Reshaping a minibinder for a Burkholderia surface adhesin

The target, a surface-adhesin E family protein from the Burkholderia cepacia complex: MSLLSMACLAEGQELFQLSNSGQQQRYLDVDSVKRLEDEQVDFAIRQISSRGYRPATASERVAISATEYVVDCRRNRWKSVKIRYITDEGKDVGHADVPAPDRTWNDIAPGGELETVRNKLCATG

The starting binder, 84 residues long: SKAKKDKKAVKEFLEALKKGDKKGAEKAIENTKDREEIADLMQELFVYNQMGPISEKKVEKIEKEIDKVDTVEEIIEVLVEALQ

The predicted pose of the binder on its target:
Amino acid sequence: MSLLSMACLAEGQELFQLSNSGQQQRYLDVDSVKRLEDEQVDFAIRQISSRGYRPATASERVAISATEYVVDCRRNRWKSVKIRYITDEGKDVGHADVPAPDRTWNDIAPGGELETVRNKLCATG
Amino acid sequence: SKAKKDKKAVKEFLEALKKGDKKGAEKAIENTKDREEIADLMQELFVYNQMGPISEKKVEKIEKEIDKVDTVEEIIEVLVEALQ
């Protein structure tokens, strides 16, 4: 990842790398973390797509998507809430909410990124 | 026709999604980069799958629809509908 790509992502914020396939890099946005009731945590994962793309709901090509997730630490489940589409200059150019019928809890898969996030954010000591 | 390569890449992509094979899905998108609109739709579908895994049944339905078409424009229409 180039220093320029990190600068566009950072926006002065702390990021924790979850994966890097060369074409896609995914980061937990550490400063986005909010603790909720019922042992739940809300956070964003930022994904950089090296090719860029133009989602149907965005007015411009984007390199970055920021997806809001909730993890239920007690039940070991996750769900997504919404996604925002962001240009390499940091401009928010679109979004989509996860439709209500699809806002279901998913079990956290062993060895996956959400397990890493759970381990990082749900630790009680 | 010229769409044969595009169909192959889309089907490889859909098979990768069904298996949870992130690297395979990314490779399939790279294989369609000269068809920017198809590549963009596959990338969007890849992102949506990360927001909530697309069911195997739905992926198989999309695969069958891809098998029935012969043009780039038809492939685009199938993928646009899949993003519903």

The site spans strands and loops of the target. The strands offer polar side chains (Gln24, Arg26, Gln47, Thr67) and aromatic or aliphatic ones (Tyr69, Trp78, Ile83, Tyr85, Val98). The loops contribute Tyr53, Pro55 and Ala56, along with the positive charges of Arg51, Arg54 and Arg61. The binder meets this surface mainly through helix 3. Every structure and binding outcome here is computed, not measured.

Each round makes one or more swaps in the template, the best binder so far. Residues belong to the binder unless identified as the target's.

Round 1 tries Glu30Gln/Glu44Ile. Glu30 in helix 2 grazes target Gln23, while Glu44 in helix 3 lies against target Tyr53 and Pro55 and hydrogen-bonds to the target's Ala56 backbone. The modelled interaction gets much weaker, and no reliable pose emerges. Isoleucine cannot supply that side-chain hydrogen bond, a plausible cause, though the two swaps are not separated.

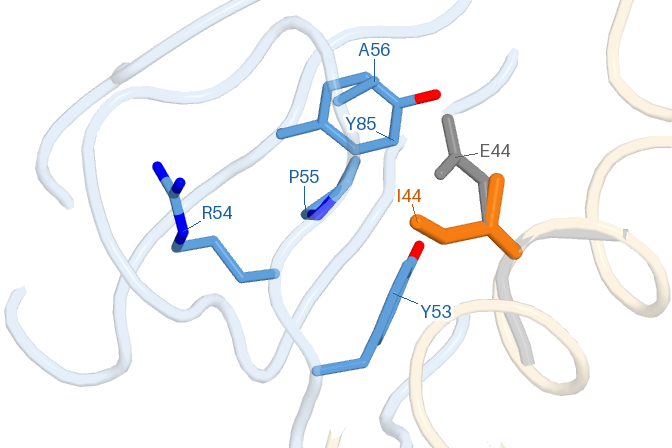
Glu44Ile overlaid on the earlier pose, with the old side chain gray, the new one orange and target Tyr53, Pro55 and Ala56 blue. Only one of the repeated predictions is pictured each time, with dashes for its possible hydrogen bonds; the description keeps to bonds found in a majority of the models.

Round 2 makes Tyr48Ile/Met51Asn in helix 3. Tyr48 brushes target Tyr85 and Ala96. Met51 rests on target Ile83 and Val98, its backbone hydrogen-bonded to target Ser80. The calculation favors the pair, and this design becomes the template. Ile48 sits against target Ile83 and Pro99, and Asn51 hydrogen-bonds to target Thr67 and Tyr69. Elsewhere, Glu44 gains a hydrogen bond to target Tyr85 as Gln50 loses one to target Gln47. An amide probably suits the target's hydroxyls and a compact hydrocarbon its nonpolar patch, but neither swap can be credited alone.

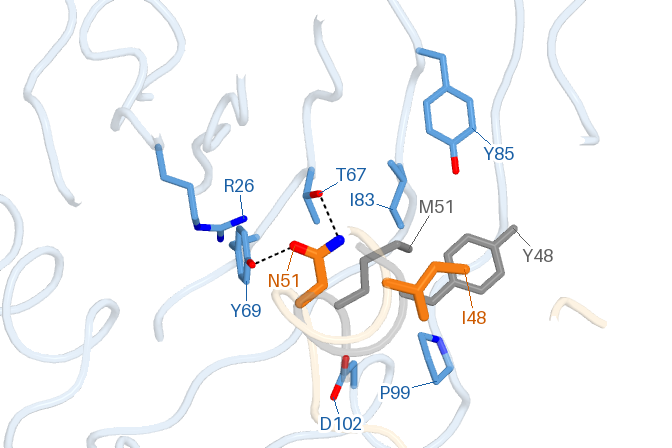
Tyr48Ile/Met51Asn among target Thr67, Tyr69, Ile83 and Pro99.

Round 3 tests Ile29Thr in helix 2, where isoleucine only skims target Arg51. The swap is expected to reduce affinity sharply, and the binder cannot be placed with confidence. So faint a contact explains little; the smaller, polar threonine may instead weaken the binder's own packing.

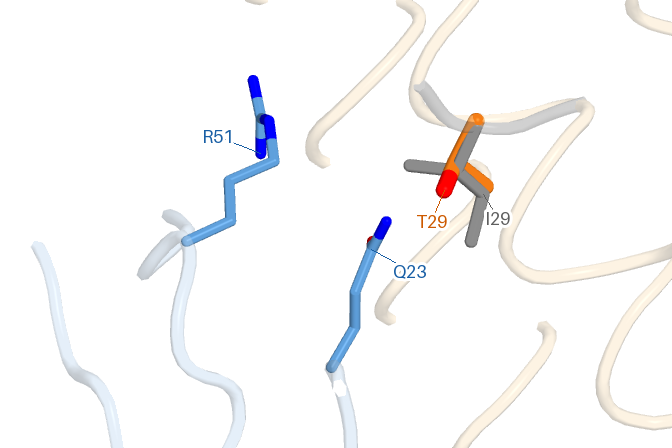
Ile29Thr overlaid on the earlier pose, near target Gln23 and Arg51.

Round 4 combines Glu30Thr/Asp40Gln. Glu30 has no lasting contact with the target. Asp40 in helix 3 forms salt bridges with target Arg51 and Arg61, lies against target Tyr53 and Arg54, and hydrogen-bonds to the latter's backbone. The pair is strongly disfavored by the calculation, leaving no dependable pose. Removing a negative charge from among these arginines is the likely cost, although threonine may also destabilize helix 2.

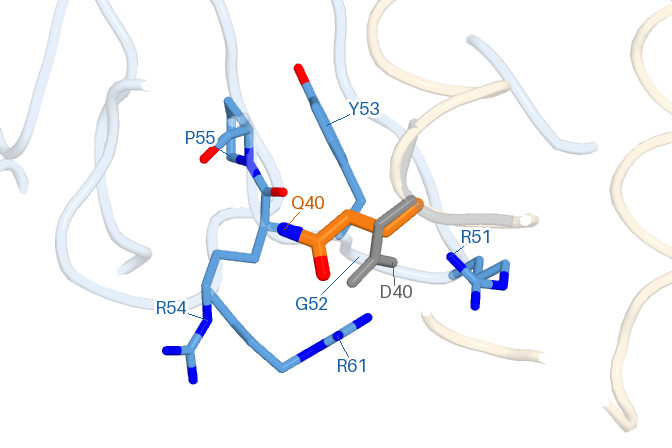
Asp40Gln overlaid on the earlier pose, with target Arg51, Tyr53, Arg54 and Arg61.

Round 5 makes Lys33Ser in a loop, where the lysine just reaches target Arg51. The modelled interaction gets stronger, and Ser33 joins the template. Serine makes no persistent target contact, so the gain may come from taking a positive charge away from an arginine-rich surface.

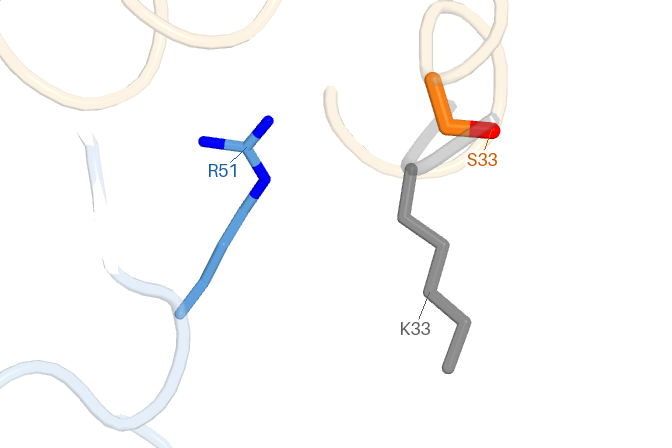
Lys33Ser and target Arg51.

Round 6 tries Leu41Tyr in helix 3, where leucine lightly touches target Ala56. Predicted affinity falls steeply, and no pose can be trusted. The larger ring may be hard to accommodate in this template, though there are no contacts to confirm that.

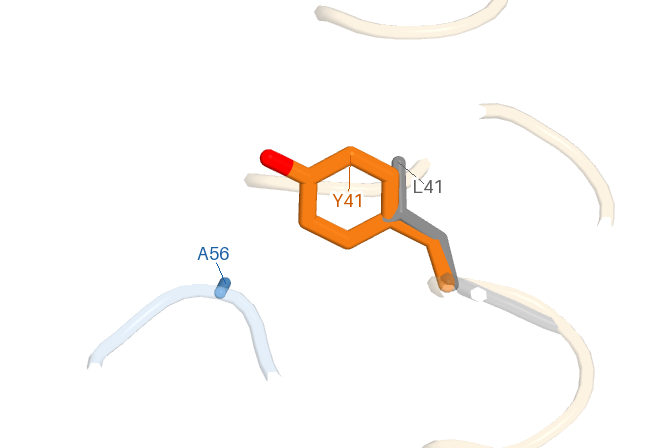
Leu41Tyr overlaid on the earlier pose, beside target Ala56.

Round 7 tests Ser1Asn/Leu41Tyr. Ser1, at the chain's start, has no regular target partner, and Leu41 again grazes target Ala56. The calculation strongly disfavors this design, whose placement stays uncertain. Changing the terminus evidently does not offset the tyrosine in this setting.

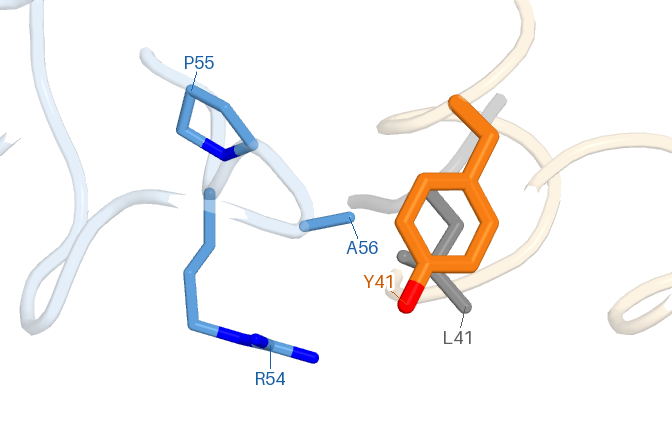
Leu41Tyr with target Arg54, Pro55 and Ala56.

Round 8 makes Glu26Ala/Glu36Lys. Glu26 in helix 2 leans on target Gln23, and loop residue Glu36 forms a salt bridge with target Arg61. The modelled interaction becomes far weaker, without a convincing pose. Lysine would turn that attraction into repulsion, and both swaps make the binder more positive, so either could contribute.

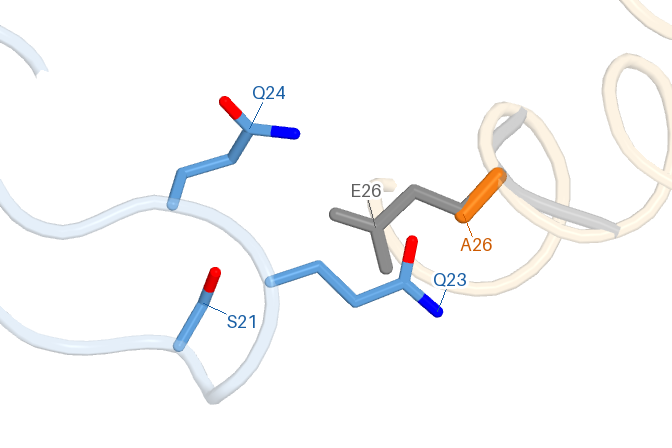
Glu26Ala overlaid on the earlier pose, near target Ser21, Gln23 and Gln24.

Round 9 introduces Glu81Lys in helix 5, at a position without stable target contact. A large reduction in affinity is expected. Lys81 finds no partner either, yet the pose moves, and contacts are lost between Glu26 and target Gln23, Ile48 and target Ala96, and Asn51 and target Gln47. Nothing local explains this, though overall charge may matter.

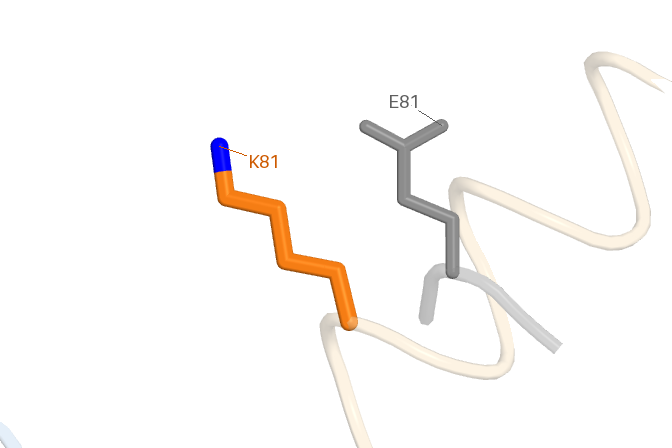
Glu81Lys, with no target residue close enough to draw.

Round 10 tries Leu41Tyr/Gly52Met. Leu41 brushes target Ala56, and Gly52, in the loop after helix 3, has glancing contact with target Ser80, Val98 and Pro99. The pair is expected to enhance affinity, and both swaps enter the template. Tyr41 hydrogen-bonds to target Arg54 and rests on target Ala56, which Leu83 now also reaches. Met52 covers target Ile83, Asp97 and Val98. The Glu36 salt bridge and a hydrogen bond from Gln43 to target Ser49 are lost.

Since Leu41Tyr alone fares badly on the same template, adding methionine makes the difference. Its flexible, nonpolar side chain may anchor a pose in which the tyrosine fits. Whether Met52 would help without Tyr41 is untested.

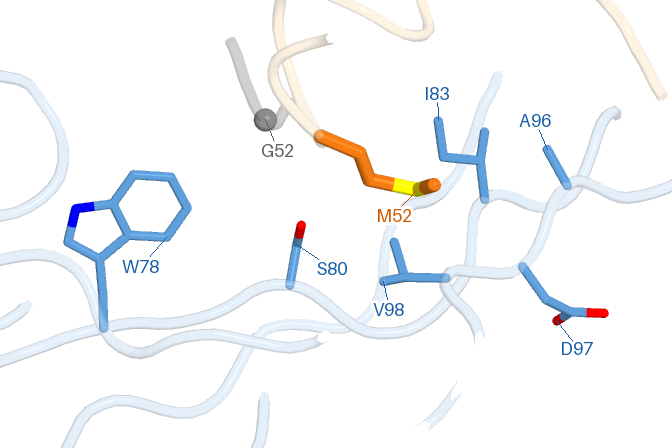
Gly52Met with target Trp78, Ile83, Asp97 and Val98.

Round 11 makes Phe46Leu/Ile66Leu. Phe46 in helix 3 lies against target Gln24, while Ile66 in helix 4 has no consistent target contact. The calculation disfavors the pair by a wide margin. Neither leucine holds on to the target. The cause could be the lost ring contact, altered packing within the binder, or the two together.

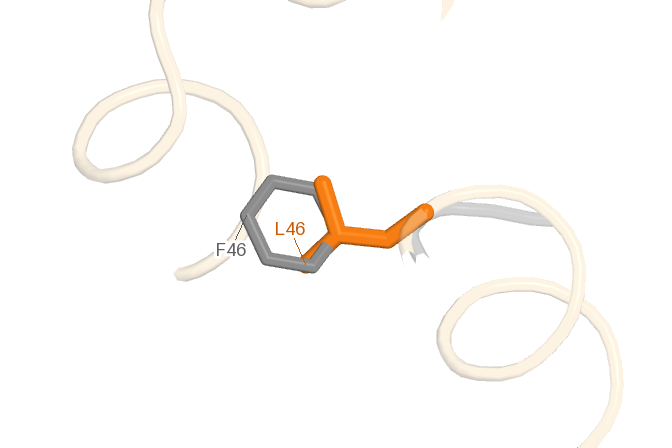
Phe46Leu, with the old binder overlaid on the new pose and no target residue close enough to draw.

Round 12 tests Asn51Ser. In the current template, Asn51 hydrogen-bonds to target Arg26, Gln47 and Tyr69, nestles against target Thr67, Tyr69 and Ile83, and bonds through its backbone to target Ser80. The modelled interaction weakens greatly. The binder shifts, Ser51 merely grazes target Ala96 and Asp97, and Ile48, Gln50 and Leu83 each lose a contact. Serine is probably too short, and lacks the amide needed to link several partners at once.

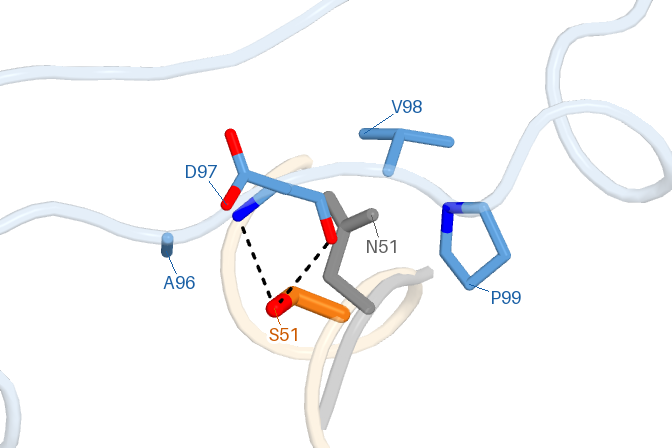
Asn51Ser, with the old binder overlaid on the new pose, near target Ala96, Asp97 and Val98.

Round 13 combines Glu37Gln/Gln43Leu in helix 3. Glu37 skims target Arg54, and Gln43 rests on target Tyr53. Predicted affinity is about the same, so the template stays. Gln37 keeps the faint contact, while Leu43 lies against both target Arg51 and Tyr53, suggesting that position 43 needs no polar group.

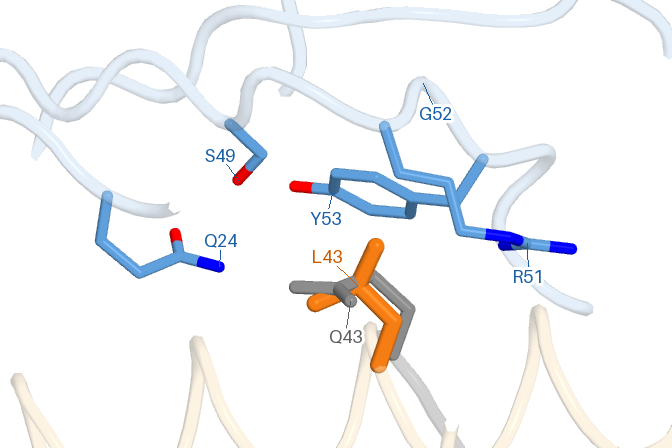
Gln43Leu with target Ser49, Arg51 and Tyr53.

Round 14 takes Glu37Gln alone, at the same marginal contact with target Arg54. The calculation shows no real preference, and the swap is not kept. Gln37 has no lasting partner, and Arg35 loses its backbone hydrogen bond to target Arg51. This peripheral charge appears dispensable.

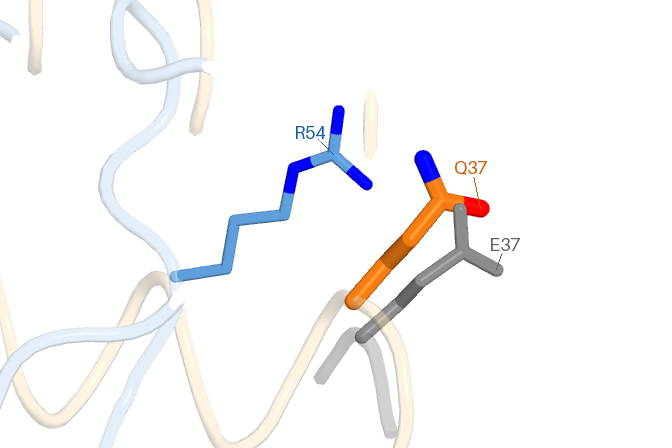
Glu37Gln beside target Arg54.

Round 15 makes Glu26Gly/Val47Gly. Glu26 leans on target Gln23, and Val47 in helix 3 sits against target Gln47 and Tyr53. These swaps are expected to reduce affinity greatly. Gly26 loses touch with the target, Gly47 scarcely reaches target Gln47, and the pose shifts, bringing Asn51 and Met52 onto target Trp78 and breaking Gln50's bond to target Gln47. Glycine removes packing surface and tends to loosen helices, which could matter at either position.

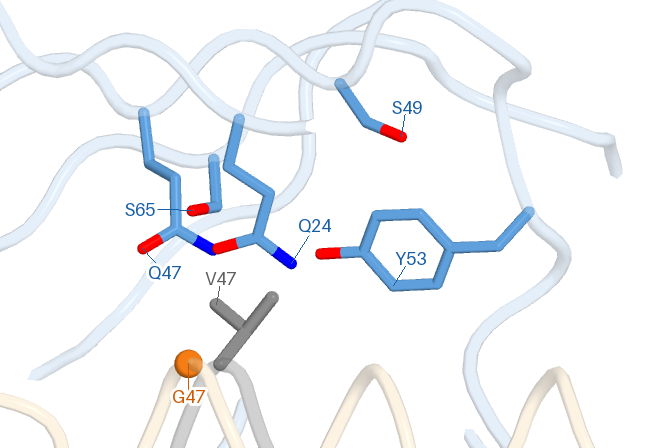
Val47Gly with target Gln47, Ser49 and Tyr53.

Round 16 tries Gln43Leu/Phe46Leu, replacing residues that rest on target Tyr53 and Gln24, respectively. The modelled interaction is essentially unchanged, and the template stands. Leu43 again meets target Arg51 and Tyr53, while Leu46 just brushes target Gln24. The ring is thus dispensable here, which casts suspicion on Ile66Leu in round 11, unless Leu43 compensates for its loss.

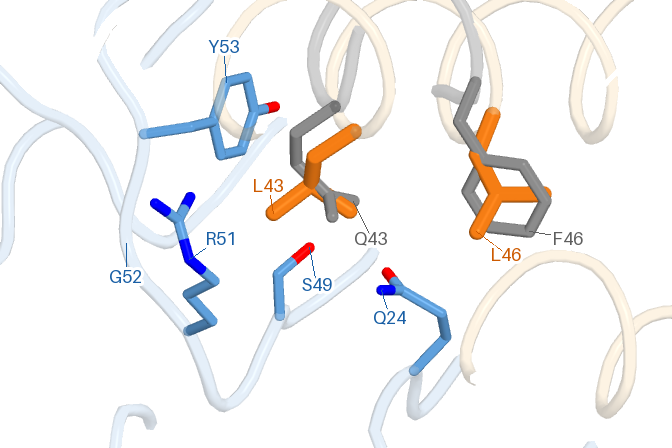
Gln43Leu/Phe46Leu with target Gln24, Arg51 and Tyr53.

The best design is the one from round 10, carrying Lys33Ser/Leu41Tyr/Tyr48Ile/Met51Asn/Gly52Met. The calculation favors it far above the start and predicts its interface with confidence.

Its sequence: SKAKKDKKAVKEFLEALKKGDKKGAEKAIENTSDREEIADYMQELFVINQNMPISEKKVEKIEKEIDKVDTVEEIIEVLVEALQ

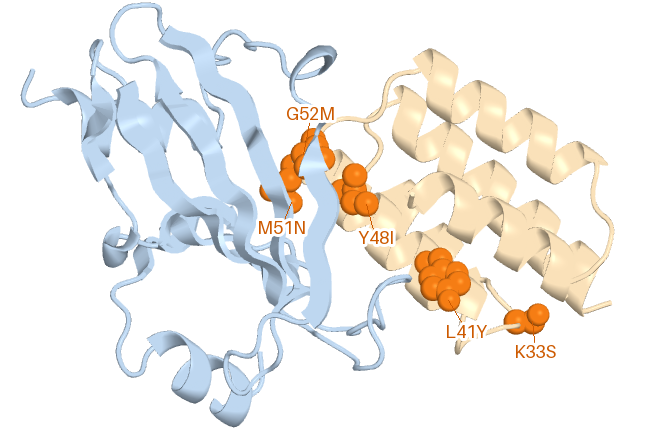
The whole final complex, with the target pale blue, the binder pale orange and side chains that differ from the start as orange spheres.

Against this target, the predictions favor a helix held at both ends. At one end, acidic Asp40 faces target Arg51 and Arg61, while nearby Glu44 hydrogen-bonds to target Ala56 and Tyr85. At the other, the amide of Asn51 links target Arg26, Gln47 and Tyr69, flanked by nonpolar Val47, Ile48 and Met52. The evidence is most direct for Asn51, since the others change only in pairs. Tyrosine at position 41 is favored only alongside Met52, and serine is preferred to lysine at 33. Positions 37 and 43 tolerate the swaps tried, as does 46 when paired with Leu43.

The predictions argue against replacing the binder's acids with lysine, shortening Asn51, or putting glycine into the contacting helices. They also counsel care with hydrophobic residues such as Ile29 and possibly Ile66, which have little or no contact with the target but may support the binder's fold.